Designing an antibody Fv against a Pooideae MATH domain-containing protein

Target, possibly a single domain of the protein: MTTSALLSALRGAGRRQITASTVAARQATGPHVLRVDGFTRVREKAANGTAVLSSPFGVGGHDWRIMCYPNGDTEKAEGHLSLFLMHENHAKTGDATAKFKISVLDQACKPYWCRSQEEHRFVNQGWGWDKFIKLEDLDREKHLKDDCLSVLCDVTIDLGLRTDDYTAEVAAAEQLKLASPPFDLHGFALSEAIWNKQAADVMN

Starting Fv, numbered sequentially along each chain: VH: EVQLVQSGAEVKKPGSSVKVSCKASGYTFTRYPMHWVRQAPGQSLEWIGYIRPKSGFTDYNQKFKNRATLTVDNPTNTAYMELSSLRSEDTAFYYCVNYRGKTRYWGQGTLVTVSS VL: DIQLTQSPSTLSASVGDRVTITCRASESTIGGWKPTYTWFQQKPGKAPKLLMYAASDLQSGVPSRFSGSGSGTEFTLTISSLQPDDFATYYCQQSVANITSFGQGTKVEVK

Modelled complex:
Amino acid sequence: MTTSALLSALRGAGRRQITASTVAARQATGPHVLRVDGFTRVREKAANGTAVLSSPFGVGGHDWRIMCYPNGDTEKAEGHLSLFLMHENHAKTGDATAKFKISVLDQACKPYWCRSQEEHRFVNQGWGWDKFIKLEDLDREKHLKDDCLSVLCDVTIDLGLRTDDYTAEVAAAEQLKLASPPFDLHGFALSEAIWNKQAADVMN
Amino acid sequence: EVQLVQSGAEVKKPGSSVKVSCKASGYTFTRYPMHWVRQAPGQSLEWIGYIRPKSGFTDYNQKFKNRATLTVDNPTNTAYMELSSLRSEDTAFYYCVNYRGKTRYWGQGTLVTVSS
Amino acid sequence: DIQLTQSPSTLSASVGDRVTITCRASESTIGGWKPTYTWFQQKPGKAPKLLMYAASDLQSGVPSRFSGSGSGTEFTLTISSLQPDDFATYYCQQSVANITSFGQGTKVEVK
Repeated sequence: MTTSALLSALRGAGRRQITASTVAARQATGPHVLRVDGFTRVREKAANGTAVLSSPFGVGGHDWRIMCYPNGDTEKAEGHLSLFLMHENHAKTGDATAKFKISVLDQACKPYWCRSQEEHRFVNQGWGWDKFIKLEDLDREKHLKDDCLSVLCDVTIDLGLRTDDYTAEVAAAEQLKLASPPFDLHGFALSEAIWNKQAADVMN
Repeated sequence: EVQLVQSGAEVKKPGSSVKVSCKASGYTFTRYPMHWVRQAPGQSLEWIGYIRPKSGFTDYNQKFKNRATLTVDNPTNTAYMELSSLRSEDTAFYYCVNYRGKTRYWGQGTLVTVSS
Repeated sequence: DIQLTQSPSTLSASVGDRVTITCRASESTIGGWKPTYTWFQQKPGKAPKLLMYAASDLQSGVPSRFSGSGSGTEFTLTISSLQPDDFATYYCQQSVANITSFGQGTKVEVK
């Protein structure tokens, strides 16, 4: 039952000017893609411990970046791609608690290698995987079409309980959300079983 | 255990060239870039450029691009910095610096004095 | 071309003082690269000595009175209680895909 259906019924019962508010647990979710064109050249210029960053992207009132080390972030991670989610504006917004998933995409824009973090508190630095994938396992013909690395990051933040007045803007947004299909980029919704297999293969 | 041993001090005339050597030990020479940095007496540090020994790739501070040449001799684990068209303001300590991930290892420095 | 501004240029201090040195960059990223920030200590006639790397990570063998912090465009080196051995010149370094810049240095002198 929508808020508009409730208000319509009450107005039909003679309540001409009635208002509403909703209390709900709210989340903010936002995907971002980092594309690294000319990945071979970028790797040639990057030493171990050198990173490239995505543009900042906003989720839940916080700014984030994808941080990519083409040759690993430390000596222990040499020979691997390292991938991290970085919290940018800690000084203005304080700590953020988020869950996130980082995926490397194939030529069909499907995730073929991904790692997920349940809720993590970002104090003032990034979090992720120093050994996300071995560089030798990156197959140019299969995963890096035209020497381009594509990395998707999905970030979800719990906004807590929110009280929102039911306004004309909220009513319009409710109708638009019901009319729009969910975004589904092929392969982003990897099953837990596929993820656990990939993680076990990497760990072994 | 990383050691960078540089060639000895040099006295040069304006307009000439100098070539400073840096012999590396204690690591796989071809795996990490070698940088060169100078410091005139009483002045701050000034980056010259770097070389990746395996590929020979170089990049330079624009101030030195037309006068500095960085090379390596991989069989002897030795890096070289050559600076041409010397002037009195090129009088400085010249250092090789091995970049190992996030850490830095410095040579002992080579004093190059340019005077007429 | 200096992309780093280091302040102060000279600092007079006494043993036991808390000392803070600031390094400021013009941009938080350069050409899509994340800059790496490093602090060095240099005494007269000696090569620079690594103190801090990755902005806040202490090099092995460096006393815990040294700390680093910062992100984006502003980075600090702090000495919590200055010791006689700490009178020296301090440099910050930015490295961006091997392209390197140094701050102009901060000389810490006896007051």

All structures and outcomes here are computed, and none is measured.

1. The starting Fv is the first template. Its VH Arg52 grazes target Glu44, Ala46 and Ala47, and VH Ser55 grazes Glu44. VL Lys34 hydrogen-bonds backbone to backbone with target Ala51 and rests against Ala51, Leu53 and Met67. Is VH Arg52→Tyr with VH Ser55→Arg and VL Lys34→Ser an upgrade? Result: No, a predicted downgrade. The candidate has no reliable pose, and no single mutation can be blamed.

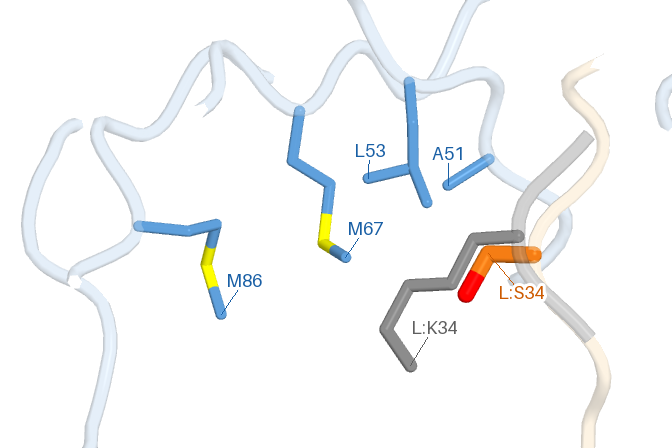
VL Lys34→Ser near target Ala51, Leu53 and Met67, with the old side chain gray, the new one orange and target residues blue. Only one of the repeated predictions is pictured each time, with dashes for its possible hydrogen bonds; the description keeps to bonds found in a majority of the models.

2. VL Trp33, in CDR-L1, lies against target Val42, Lys45, Ala46, Thr50 and Val52. Would the VL Trp33→Val candidate be expected to bind less well than the template? Result: Yes, weaker binding is predicted. Its placement is uncertain, and valine is probably too small to cover this largely nonpolar patch.

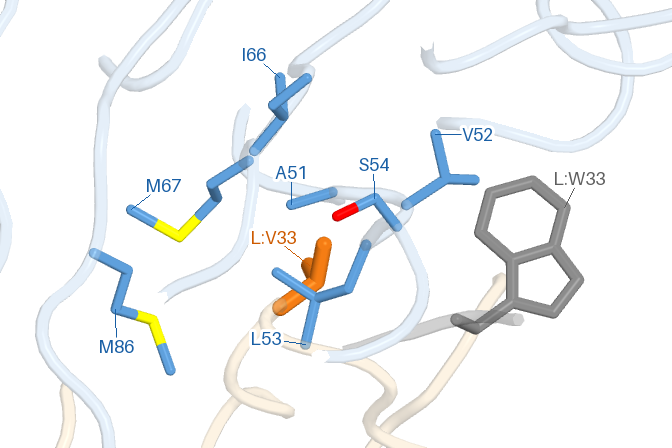
VL Trp33→Val, laid onto the earlier design's pose, near target Ala51, Val52 and Leu53.

3. VH Thr103, in CDR-H3, has no lasting target contact. Suppose VH Thr103→Asp were present. Would the Fv be modelled as a poorer binder? Result: No, a better one is predicted, and it becomes the template. Asp103 sits near the like charge of target Glu75, which does not explain the gain. Elsewhere, VH Asp59 gains a salt bridge to target Lys45, while VH Arg31 loses its bridge to Glu78 and VH Lys102 leaves Gly49. The benefit may be indirect.

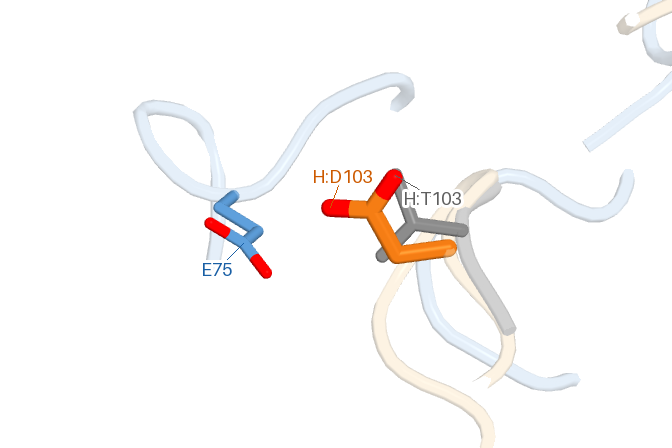
VH Thr103→Asp beside target Glu75.

4. VL Lys34 still holds target Ala51 by its backbone and touches Leu53 and Met67. Is VL Lys34→Val an upgrade? Result: No, a large predicted downgrade, with no dependable pose. Lysine's long chain may provide packing that this template needs.

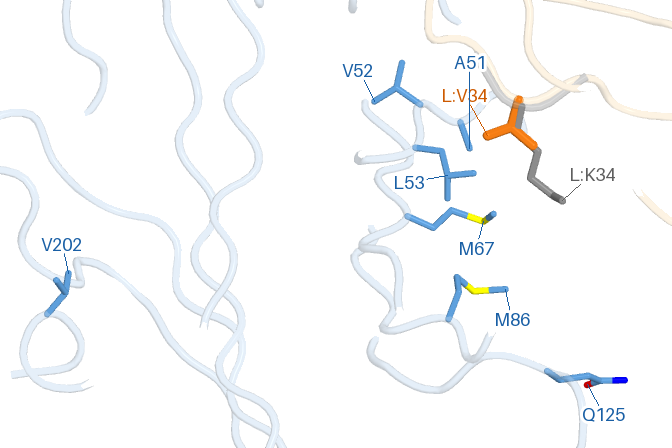
VL Lys34→Val near target Ala51, Leu53 and Met67.

5. VL Trp33 now covers target Ala51 as well as Val42, Lys45, Ala46, Thr50 and Val52. Would the VL Trp33→Phe candidate be expected to bind less well? Result: Yes, much weaker binding is predicted. The docking is unresolved, suggesting that a smaller aromatic ring is not enough in this setting.

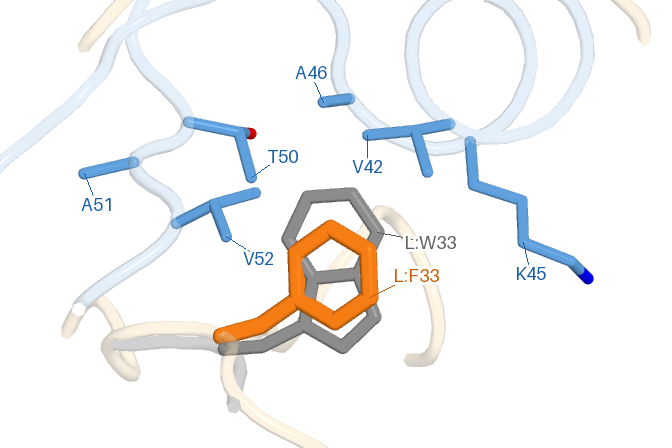
VL Trp33→Phe near target Val42, Lys45, Ala46 and Val52.

6. VH Arg52, in CDR-H2, hydrogen-bonds to the backbone of target Ala46, while VL Trp33 and Lys34 keep the contacts just described. Suppose VH Arg52→His, VL Trp33→Phe and VL Lys34→Val were all present. Would the Fv be modelled as a poorer binder? Result: No, a far better one is predicted, and all three mutations enter the template. The pose shifts. His52 meets target Glu44, Phe33 covers Val42, Lys45, Ala46 and Val52, and Val34 keeps the Ala51 backbone bond while touching Ala51 and Leu53. VH Arg31 regains target Glu78, VH Tyr32 hydrogen-bonds to it, and VL Thr36 reaches Thr50. Each VL mutation hurts alone, so the smaller side chains plausibly suit only the shifted pose. His52's own share is unknown.

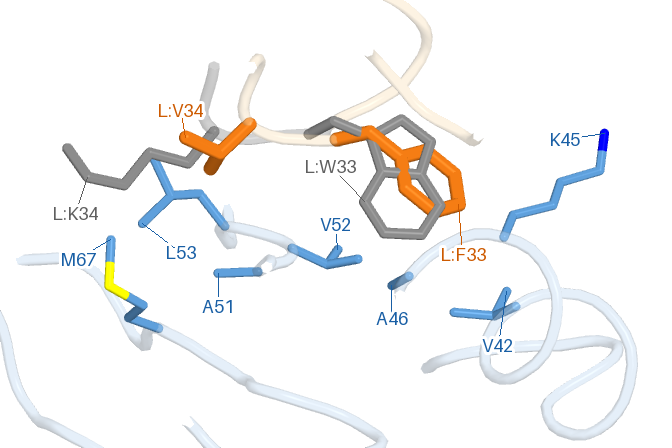
VL Trp33→Phe and Lys34→Val near target Val42, Lys45, Ala46, Ala51, Val52 and Leu53.

7. VH Met34 has no persistent target contact, and VL Thr36 leans on target Thr50. Is VH Met34→Leu with VL Thr36→Ile an upgrade? Result: No, a large predicted downgrade. Leu34 stays off the target and Ile36 still touches Thr50, so the contacts leave the loss unexplained.

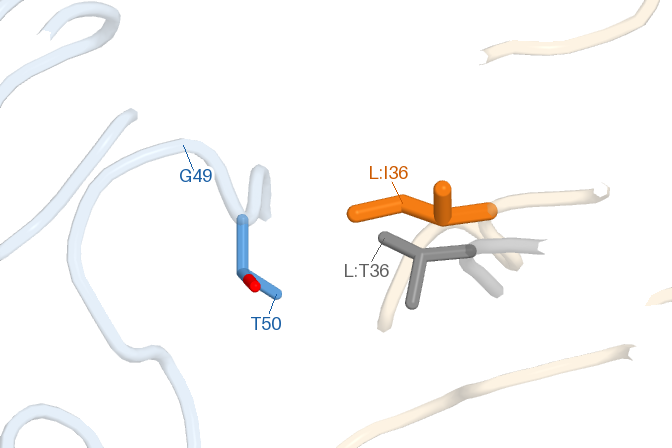
VL Thr36→Ile beside target Gly49 and Thr50.

8. VH Phe57, in CDR-H2, lies against target Arg41 and Lys45, and VL Thr36 against Thr50. Would a candidate with VH Phe57→Asp and VL Thr36→Ile be expected to bind less well? Result: Yes, much weaker binding is predicted. Asp57 forms salt bridges with Arg41 and Lys45 but approaches the like charge of Glu44, and Ile36 keeps Thr50. VH Tyr50 gains a hydrogen bond to target Lys45, while VH Asp59 loses its bridge there. The new charge pairs may not repay the lost ring, though Ile36 could also be responsible.

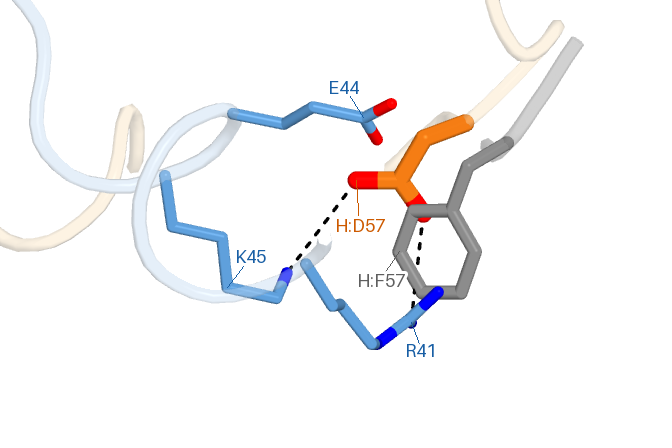
VH Phe57→Asp near target Arg41, Glu44 and Lys45.

9. VL Phe33 covers target Val42, Lys45, Ala46 and Val52. VL Asn98, in CDR-L3, hydrogen-bonds to the target's Glu44 backbone and touches Lys45. Suppose VL Phe33→Trp and VL Asn98→Tyr were present. Would the Fv be modelled as a poorer binder? Result: Yes, a far poorer one is predicted, with no settled pose. Either larger ring might crowd the shifted interface.

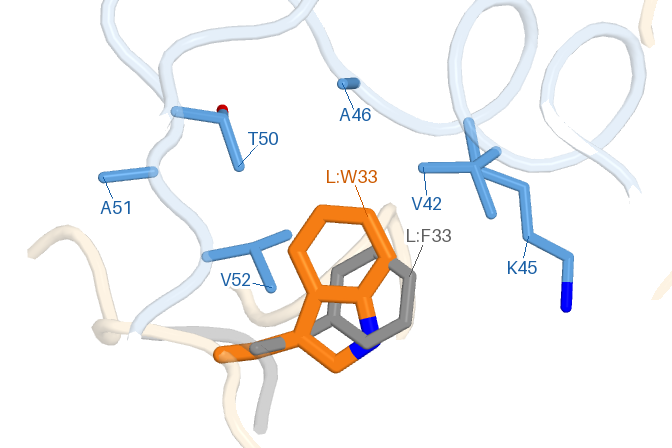
VL Phe33→Trp near target Val42, Lys45, Ala46 and Val52.

10. VH Phe57 still rests on target Arg41 and Lys45, and VL Thr36 on Thr50. Is VH Phe57→Tyr with VL Thr36→Leu an upgrade? Result: No, a large predicted downgrade. The candidate cannot be placed reliably, so the added hydroxyl at VH 57 and the lost one at VL 36 both remain suspects.

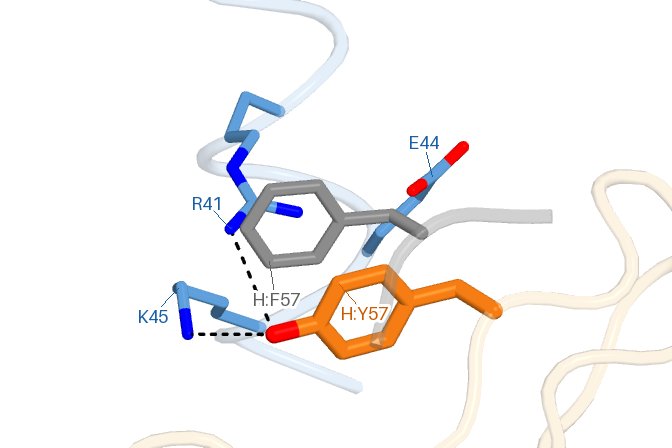
VH Phe57→Tyr near target Arg41, Glu44 and Lys45.

11. VH Phe29, VH Met34 and VL Ile30 make no sustained target contact. Would a candidate with VH Phe29→Tyr, VH Met34→Leu and VL Ile30→Pro be expected to bind less well? Result: Yes, much weaker binding is predicted, and the pose is uncertain. Contacts offer no explanation, but these residues may support the shapes of CDR-H1 and CDR-L1.

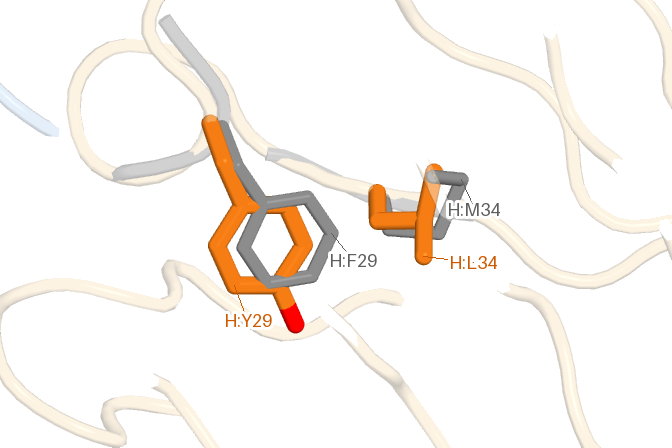
VH Phe29→Tyr and Met34→Leu, laid onto the earlier design's pose, with no target residue close enough to draw.

12. VL Thr36 touches target Thr50. Suppose VL Thr36→Ser alone were present. Would the Fv be modelled as a poorer binder? Result: Yes, a far poorer one is predicted, without a trustworthy pose. Serine keeps the hydroxyl but drops the methyl. Since the isoleucine and leucine candidates also lose, albeit with other mutations, threonine's exact shape may matter.

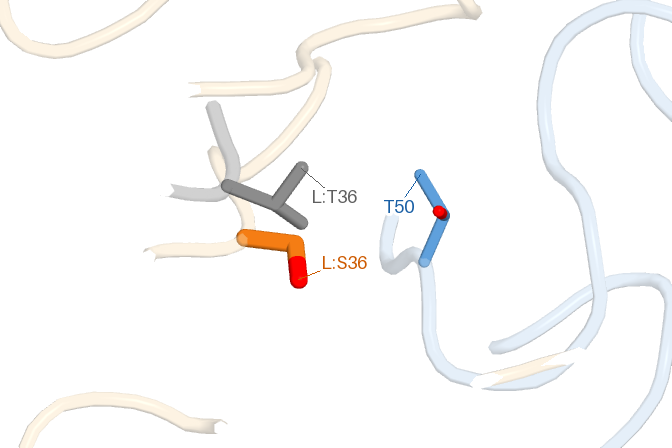
VL Thr36→Ser beside target Thr50.

13. VH Tyr32 hydrogen-bonds to target Glu78, VH Ser55 to Glu44, and VL Asn98 to the Glu44 backbone while touching Lys45. Is VH Tyr32→Ile with VH Ser55→Thr and VL Asn98→Asp an upgrade? Result: No, a large predicted downgrade, with unresolved docking. Aspartate cannot donate a hydrogen bond as asparagine does and would bring negative charge near Glu44, but its effect is not isolated.

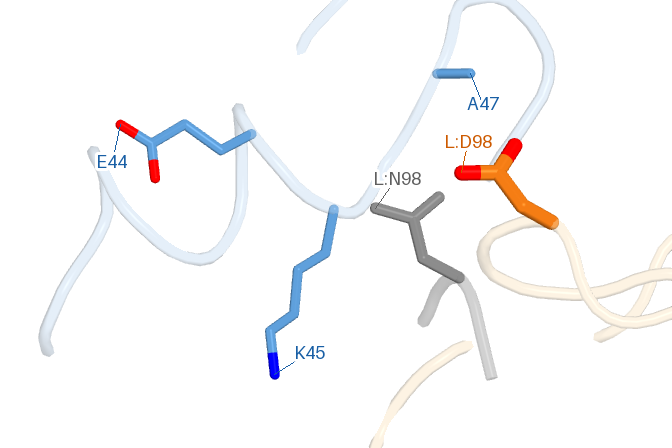
VL Asn98→Asp near target Glu44, Lys45 and Ala47.

14. In CDR-H1, VH Tyr32 hydrogen-bonds to target Glu78, and VH Pro33 has no regular target contact. Would a candidate with VH Tyr32→Val and VH Pro33→Ala be expected to bind less well? Result: No, better binding is predicted, and both mutations join the template. Val32 only brushes Glu78, Ala33 stays off the target, and VH Arg31 loses its Glu78 bridge. However, VH Arg100 now bridges to Glu78 and lies against Glu75, and VH Gly101 gains a backbone bond with target Asn48. Together the smaller residues may let CDR-H3 settle closer.

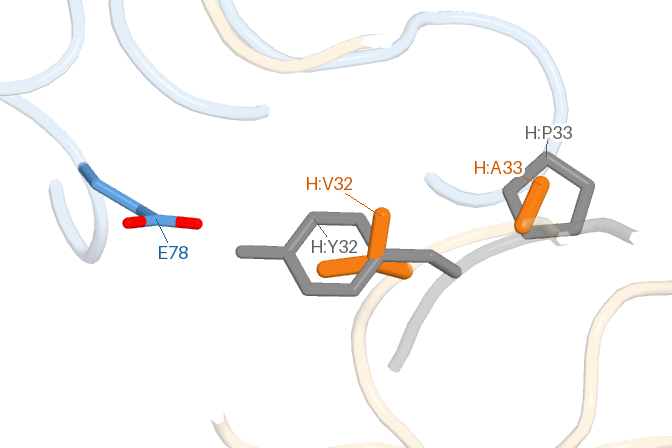
VH Tyr32→Val and Pro33→Ala near target Glu78.

15. VH Gly101 hydrogen-bonds through its backbone to target Asn48, and VL Phe33 covers Val42, Lys45, Ala46 and Val52. Suppose VH Gly101→Lys and VL Phe33→Ser were present. Would the Fv be modelled as a poorer binder? Result: Yes, a far poorer one is predicted, with no clear pose. Lysine may distort the loop at Asn48, serine may leave the nonpolar patch bare, or both.

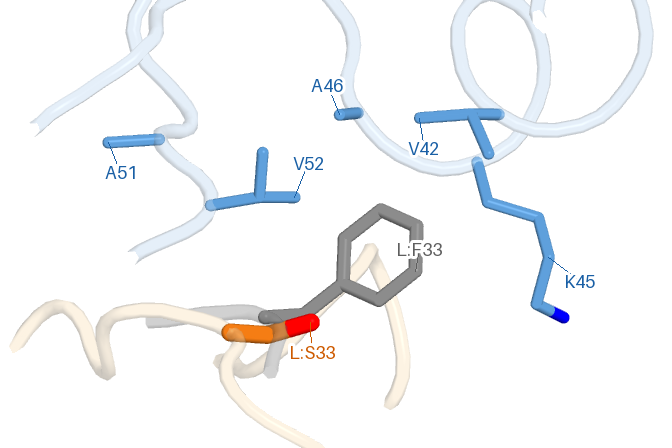
VL Phe33→Ser near target Val42, Lys45, Ala46 and Val52.

The best design is candidate 14, confidently modelled and predicted to bind far better than the start. It carries VH Tyr32→Val, Pro33→Ala, Arg52→His and Thr103→Asp, with VL Trp33→Phe and Lys34→Val.

Final Fv: VH: EVQLVQSGAEVKKPGSSVKVSCKASGYTFTRVAMHWVRQAPGQSLEWIGYIHPKSGFTDYNQKFKNRATLTVDNPTNTAYMELSSLRSEDTAFYYCVNYRGKDRYWGQGTLVTVSS VL: DIQLTQSPSTLSASVGDRVTITCRASESTIGGFVPTYTWFQQKPGKAPKLLMYAASDLQSGVPSRFSGSGSGTEFTLTISSLQPDDFATYYCQQSVANITSFGQGTKVEVK

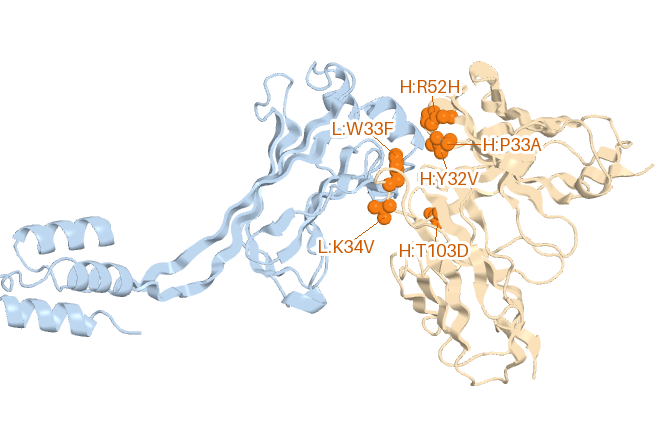
The final complex, with the target pale blue, the binder pale orange and side chains that differ from the start as orange spheres.

For this target, the predictions favor an aromatic ring at VL 33 over target Val42, Lys45, Ala46 and Val52, with VL Gly32 and Val34 bonding to the backbone of the Ala51–Leu53 strand. Phe33 and Val34 are favored as a set with VH His52. Around target Arg41, Glu44 and Lys45, the preferred model uses rings at VH 52 and 57, small hydrogen-bond donors at VH 55 and VL 98, and an acid at VH 59. In CDR-H3, it pairs VH Arg100 with target Glu75 and Glu78, Tyr105 with Glu75, and Gly101 with Asn48. Asp103 is favored despite the nearby acid, as is the small VH Val32 and Ala33 pair.

The predictions argue against small side chains at VL 33, replacing VL Thr36, and assuming that extra salt bridges or mutations away from the contact surface are safe.